Side-chain replacements in a minibinder against bacterial PurS

An asparagine in a loop, followed by a proline and two isoleucines, marked the binding site on the target, the bacterial phosphoribosylformylglycinamidine synthase subunit PurS. All structures and binding outcomes described here came from computational prediction and were not measured.

Target sequence: MMAAYLARVYVSLKPTVNDPQGNTIADGLRSLGFGEVGGVRAGKYIEVRLTAASAEEARGRIDAMCDKLLANPIIETYRFEVEDQPGG

Starting minibinder, 89 residues: SLEERKAEVKIAIRNALDFVEDFGAGLEPEEFEEIFREYIRSIVEKAERVSGELAETLRGYLERGAALIHEPNTLEEILELVRRALAAV

A model of the two together, with the target as the first chain:
Amino acid sequence: MMAAYLARVYVSLKPTVNDPQGNTIADGLRSLGFGEVGGVRAGKYIEVRLTAASAEEARGRIDAMCDKLLANPIIETYRFEVEDQPGG
Amino acid sequence: SLEERKAEVKIAIRNALDFVEDFGAGLEPEEFEEIFREYIRSIVEKAERVSGELAETLRGYLERGAALIHEPNTLEEILELVRRALAAV
């Protein structure tokens, strides 16, 4: 029996990769008076809606999607959460 | 299948293209080159699973791109070389 799931995928730069966009954001925040800002890292949030036989299967499919497409593996790491989505 | 292996090569090259577009102007040349060469290794390894001829062709374009990283005002030429690599798949 197939069920609907929502996967919330969080993609971020690996810690060792310099983030020029993050540096620009941090500089901007400090210029606006937020001098306590020590650094900023920008990332991506992706929602994937899918059907699968179980949450375990859905997680396996999402992991494969991340490995193959959703994350750029040289510079990014990912994590995700899968939740039931009754009614689609 | 051969189509899946080619798709993996294209995705790897597109990841490199995105990296150059998004990071090329903002990273120091040393870090840019270090990461770009990781893309070269990854792309060539995947291309070898398609054919040795493709691997050598892609290495040619990408190594030419790498050689430009430390030269001023070369970002667009590097992008063009990566695009030519993509088109060769």
């Amino acid at each position: 029996m197939m069920a609907a799931y929502l996967a919330r995928v969080y993609v971020s730069l690996k810690p060792t990769v310099n983030d020029p966009q993050g540096n620009t954001i941090a500089d901007g925040l400090r210029s606006l008076g937020f001098g306590e800002v020590g650094g900023v890292r920008a990332g991506k949030y992706i929602e994937v809606r899918l059907t699968a036989a179980s949450a375990e299967e859905a997680r396996g499919r999402i992991d494969a999607m991340c490995d193959k497409l959703l994350a750029n593996p040289i510079i990014e790491t990912y994590r995700f959460e899968v939740e039931d989505q009754p009614g689609g | 299948s051969l189509e899946e292996r080619k798709a993996e090569v294209k995705i790897a090259i597109r990841n490199a293209l995105d990296f150059v577009e998004d990071f090329g102007a903002g990273l120091e040349p040393e870090e840019f080159e270090e990461i770009f060469r990781e893309y070269i290794r990854s792309i060539v390894e995947k291309a070898e699973r398609v054919s040795g001829e493709l691997a050598e062709t892609l290495r040619g374009y990408l190594e030419r791109g790498a050689a430009l990283i430390h030269e001023p005002n070369t970002l667009e030429e590097i992008l063009e070389l990566v695009r030519r690599a993509l088109a060769a798949v």

On the binder's first helix, E8 formed a salt bridge with target K68, I11 lay against target L69, and N15 made a backbone hydrogen bond to target N72. Further along, F19 met target I75, and F23 covered target L13, P20 and I75. Binder L27, in the following loop, rested on target N18 and P20. On the second helix, E31 hydrogen-bonded to the backbone of target N18, E38 and Y39 contacted target I74, and Y39 also hydrogen-bonded to target N72. A script chose the replacements, and each candidate was compared with its parent, the best design up to that point.

The first candidate combined F to I at position 19, F to W at position 23 and L to V at position 27, and gave a large predicted loss. The original side chains had covered target L13, N18, P20 and I75. No reliable complex emerged, although two smaller, branched residues flanking a bulkier ring may have fitted this largely nonpolar surface poorly.

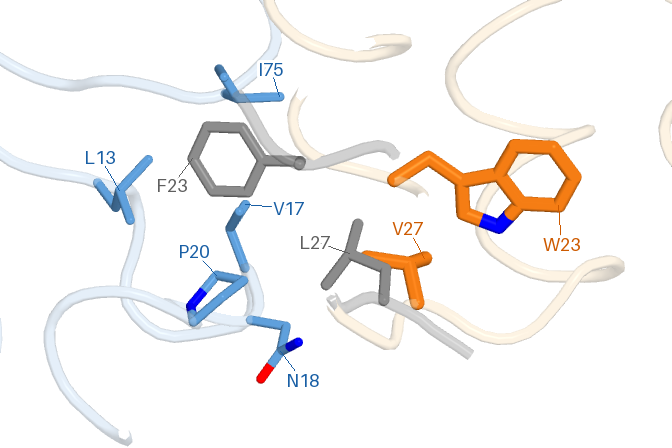
F to W at position 23 and L to V at position 27 near target L13, P20 and I75, with old side chains gray, new ones orange and target residues blue. In every panel, a dashed line is a polar contact in that particular model; a bond that most other predictions lack is treated as absent in the text.

Replacing I with T at position 11 and E with D at position 38 was predicted to impair binding. Binder T11 gave up target L69 and only grazed target K68, while binder D38 still reached target I74. Both replacements reduced the available nonpolar surface, but their effects could not be separated.

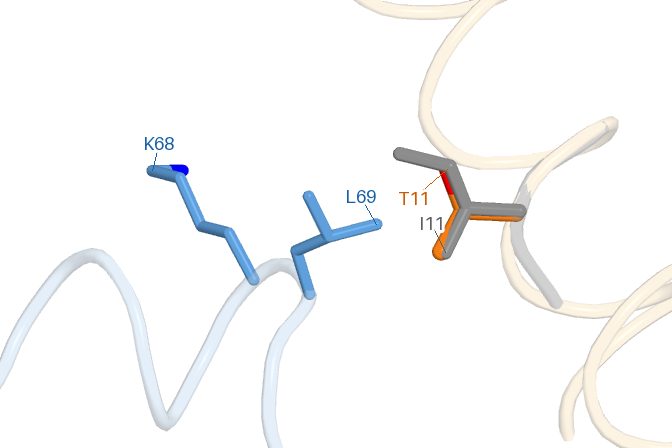
I to T at position 11, beside target K68 and L69.

A large predicted loss followed I to W at position 11 with Y to S at position 39. The binder could not be placed with confidence. Serine was probably too short to reproduce the tyrosine's hydrogen bond to target N72 and contact with I74, and tryptophan may have crowded target L69.

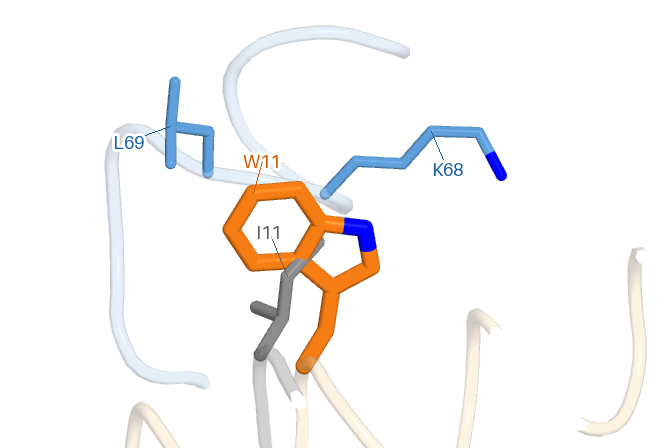
I to W at position 11, with target K68 and L69.

The next candidate carried I to S at position 11, L to R at position 27 and E to N at position 38, and was predicted to impair binding severely. Its binding mode was uncertain. Polar groups had displaced the hydrocarbon facing target L69 and P20, which plausibly made those positions harder to bury.

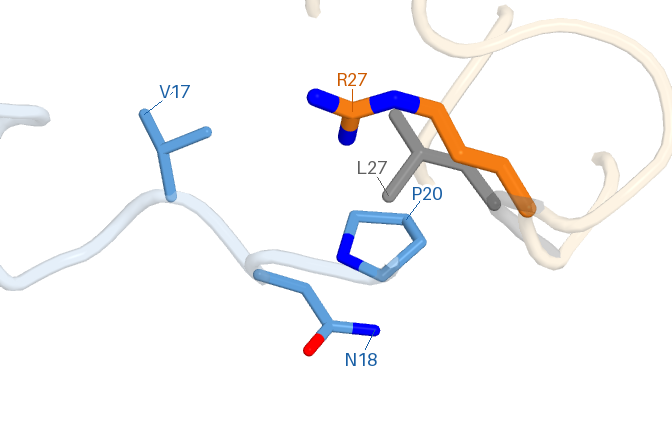
L to R at position 27, superimposed on the parent's pose near target V17, N18 and P20.

Pairing F to Y at position 23 with L to A at position 27 produced a large predicted loss and no dependable pose. Alanine lacked most of the side chain that had met target N18 and P20, and tyrosine may have brought a hydroxyl into the nonpolar patch around target L13.

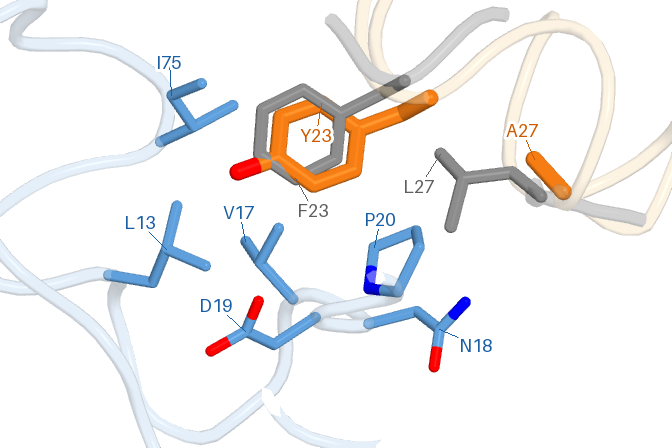
F to Y at position 23 and L to A at position 27, near target L13, N18 and P20.

With N to T at position 15 and E to M at position 31, the predicted loss was large. No trustworthy arrangement of the chains was obtained. The methionine side chain could not replace a carboxylate as a strong hydrogen-bond partner for target N18, and branched threonine may have sat poorly in the helix beside target N72.

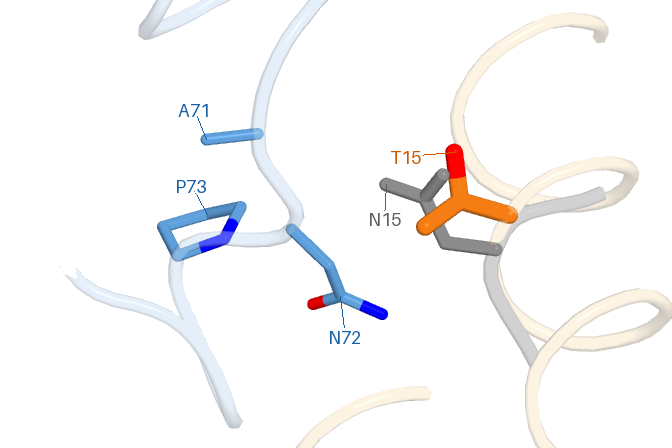
N to T at position 15, beside target A71, N72 and P73.

The combination of F to Y at position 19, F to L at position 23 and Y to M at position 39 was predicted to improve binding, and became the parent. Binder Y19 stayed on target I75, while binder L23 kept target L13 and P20 but no longer reached I75. Binder M39 exchanged the tyrosine's hold on target N72 for contact with both target I74 and I75, and binder I35 now met target V17. Flexible, nonpolar methionine may have suited the paired isoleucines, though it was not tested alone. The gain came despite the loss of the binder's E8 salt bridge and N15 backbone hydrogen bond.

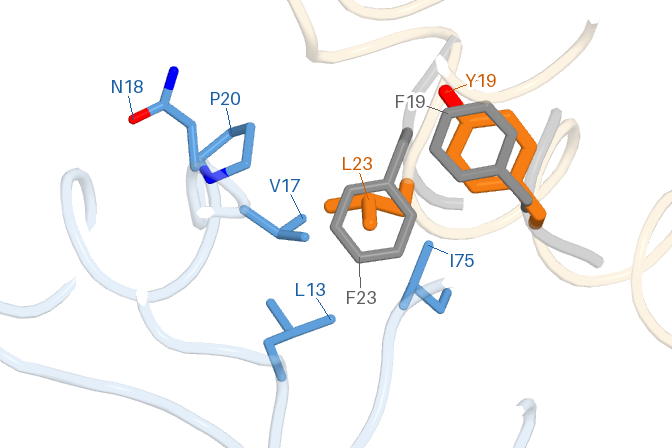
F to L at position 23 and F to Y at position 19, near target L13, P20 and I75.

On this parent, I to N at position 11, L to Y at position 23 and L to M at position 27 gave a predicted loss. Binder N11 hydrogen-bonded to the backbone of target K68, the binder's E8 salt bridge returned, and Y23 retained target L13 and P20. However, binder M27 lost target P20, and binder E31 lost a hydrogen bond to target N18. Loosening at that end of the site may have outweighed the additions at the other.

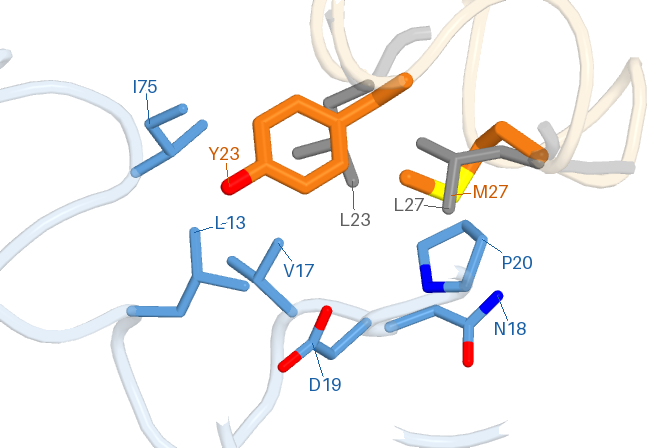
L to Y at position 23 and L to M at position 27, near target L13, N18 and P20.

Binding was predicted to be greatly impaired by N to K at position 15, Y to L at position 19 and E to I at position 38. Binder K15 hydrogen-bonded to the backbones of target K68 and A71, I38 kept target I74, and L19 scarcely reached target I75. The binder also gained the E8 salt bridge and a G26 backbone hydrogen bond to target N18. These polar additions apparently did not offset the separation of binder L23 from target L13 and binder L27 from target P20, or the loss of a hydrogen bond from binder E31 to target N18.

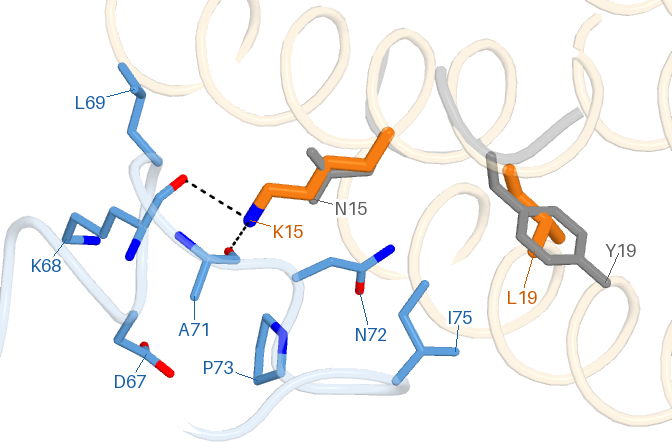
N to K at position 15 and Y to L at position 19, with target K68, A71, N72 and I75.

A candidate with E to P at position 28, M to F at position 39 and L to A at position 79 showed a predicted loss. Binder F39 added target N72 to its contacts, and the binder's E8 salt bridge and N15 backbone bond reappeared. Meanwhile, the L23 contact with target L13, the L27 contact with target P20 and an E31 hydrogen bond to target N18 disappeared. Binder positions 28, in the loop, and 79, in the fourth helix, had no lasting target contact before or after, so any effect there was probably indirect.

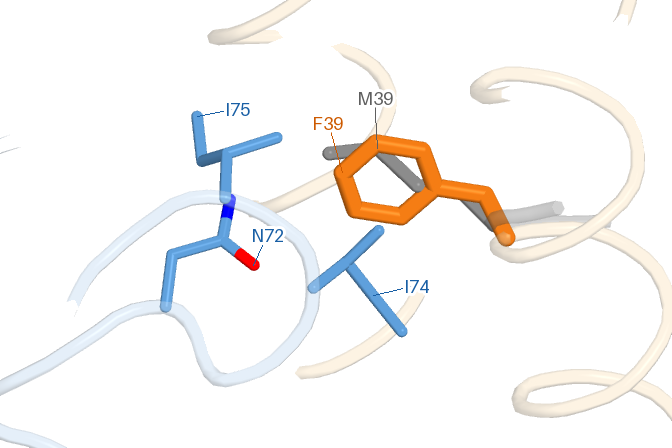
M to F at position 39, beside target N72, I74 and I75.

Combining D to E at position 22 with M to F at position 39 was predicted to impair binding. Position 22, on the binder's first helix, made no consistent target contact with either residue. Binder F39 again touched target N72, I74 and I75, the same polar bonds returned, and binder L23 again left target L13. The repetition suggested that the rigid ring shifted the binder away from that patch.

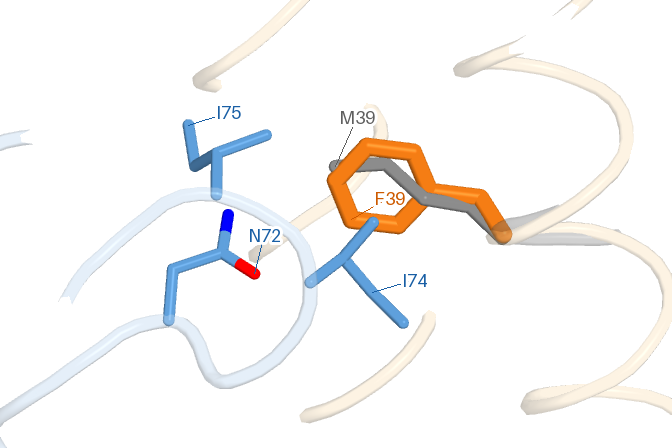
M to F at position 39, with target N72, I74 and I75.

Together, E to S at position 31, I to F at position 35 and M to F at position 39 caused a large predicted loss. Short binder S31 lost the glutamate's hydrogen bonds and packing with target N18. Binder F35, on the second helix, reached target V17 and I75, and the pattern seen with F39 recurred, including the lost contacts with target L13 and P20. Releasing target N18 may have deepened the loss.

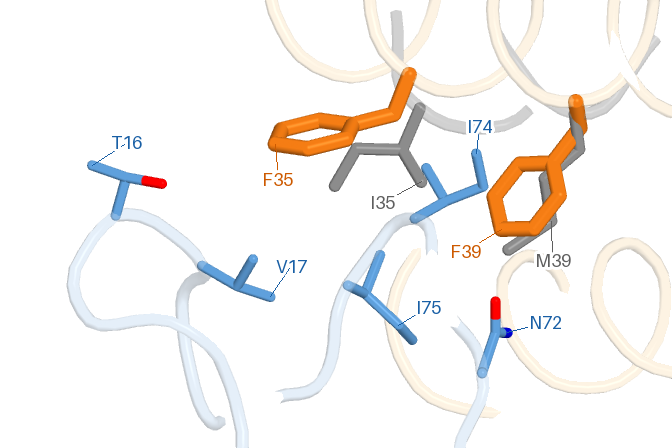
M to F at position 39 and I to F at position 35, near target V17, N72, I74 and I75.

The replacements G to K at position 26, L to P at position 27 and M to A at position 39 were predicted to impair binding sharply. The complex was too uncertain to interpret. Alanine probably left target I74 and I75 less covered, while losing glycine and adding proline may have distorted the binder's turn beside target P20.

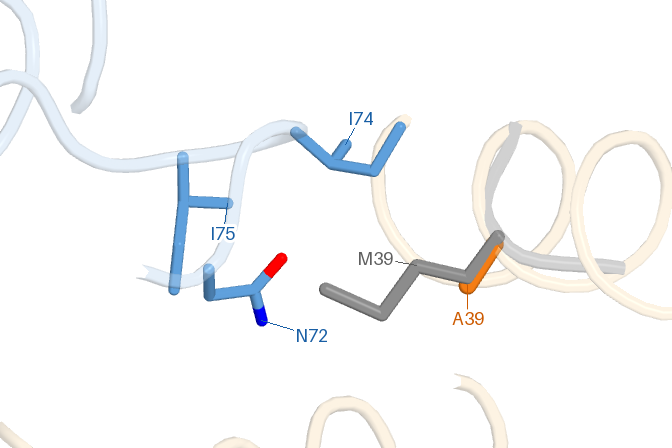
M to A at position 39, superimposed on the parent's pose near target N72, I74 and I75.

Introducing N to W at position 15 and L to F at position 23 brought a predicted gain, and both were carried forward. Where asparagine had contacted only target N72, binder W15 spread across target K68, L69, A71, N72 and P73 and hydrogen-bonded to the L69 backbone. Binder F23 met target L13 and P20, as leucine had. The indole, a broad surface with its own hydrogen-bond donor, was a plausible contributor, although neither replacement was isolated.

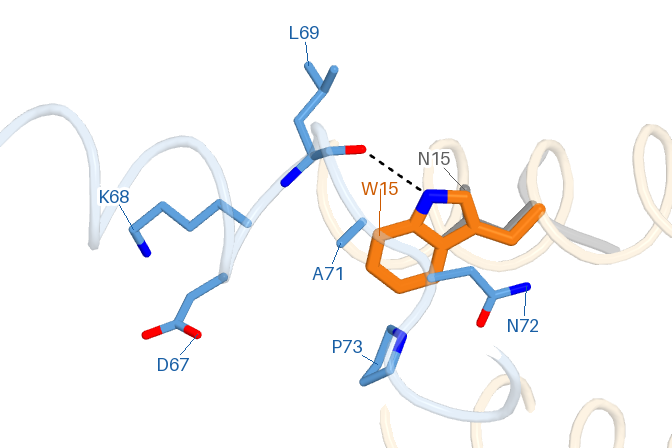
N to W at position 15, among target K68, L69, A71, N72 and P73.

Next, I to T at position 11, Y to F at position 19 and L to M at position 27 were predicted to improve binding, and this candidate became the parent. The old side chains had rested on target L69, I75 and P20, respectively, whereas the new ones only brushed the target. Binder M39 regained contact with target I75, but otherwise the contacts did not explain the gain.

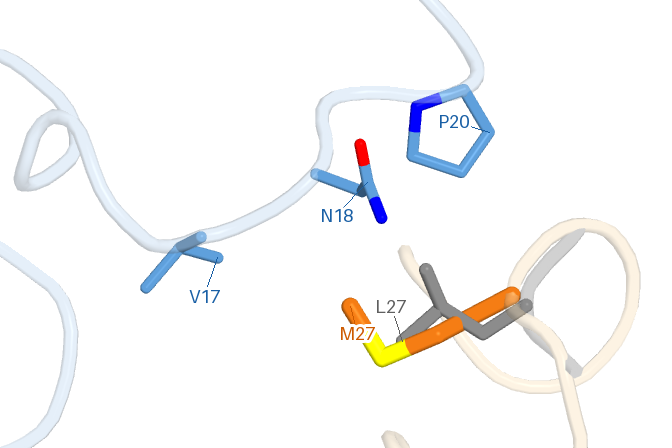
L to M at position 27, near target V17, N18 and P20.

Replacing W with Y at position 15 and G with M at position 26 led to a predicted loss. Binder Y15 hydrogen-bonded to the backbones of target L69 and A71 but no longer lay against K68. Binder M26, at the end of the first helix, settled on target P20. Either the smaller ring or the loss of glycine's backbone freedom could have been responsible.

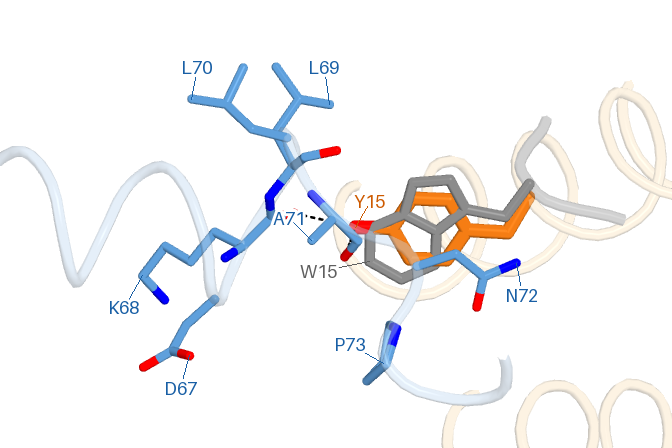
W to Y at position 15, among target K68, L69, A71, N72 and P73.

For W to I at position 15 with G to L at position 26, the predicted loss was large. Binder I15 retained only target N72 and made no hydrogen bond. Binder L26 contacted target P20, and target I75 gained binder F23 but lost binder M39. Across the tryptophan, tyrosine and isoleucine designs, predicted binding fell as coverage of the target loop shrank, although position 26 also differed.

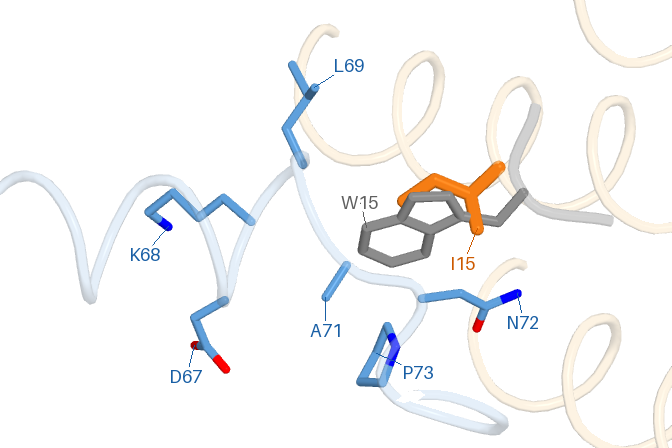
W to I at position 15, among target K68, L69, A71, N72 and P73.

A candidate bearing F to N at position 19, E to H at position 31 and I to Q at position 35 was predicted to impair binding greatly. No convincing pose was found. Amides had replaced two nonpolar side chains near target I75, and histidine probably could not reproduce the glutamate's hydrogen bonds to target N18.

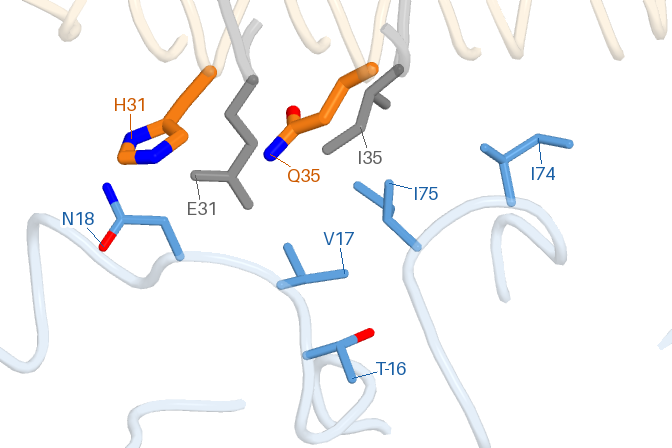
I to Q at position 35 and E to H at position 31, near target V17, N18 and I75.

The standing parent was therefore the best design, with a confidently modelled interface and a large predicted gain over the start. It carried T11, W15, M27 and M39, while positions 19 and 23 had returned to phenylalanine.

Final sequence: SLEERKAEVKTAIRWALDFVEDFGAGMEPEEFEEIFREMIRSIVEKAERVSGELAETLRGYLERGAALIHEPNTLEEILELVRRALAAV

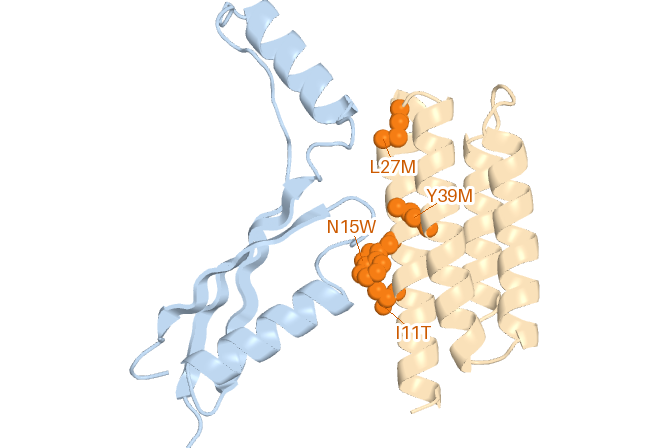
The final complex, with the target pale blue, the binder pale orange and side chains that differ from the start as orange spheres.

Overall, the predictions favored a binder that held both ends of the site. At one end, they favored a broad aromatic hydrogen-bond donor at position 15 against the target segment from K68 to P73, with binder E8 paired to target K68. At the other, they favored phenylalanine or leucine at position 23 over target L13 and P20, and glutamate at position 31 bonded to target N18. Between these, binder I35, E38 and the flexible M39 covered target I74 and I75.

Predicted losses accompanied small residues or phenylalanine at position 39, every replacement of binder G26, E31 or E38, and polar bonds gained near target K68 at the expense of contacts around target L13, N18 and P20. Because every candidate carried several replacements, these preferences for individual positions remained inferences.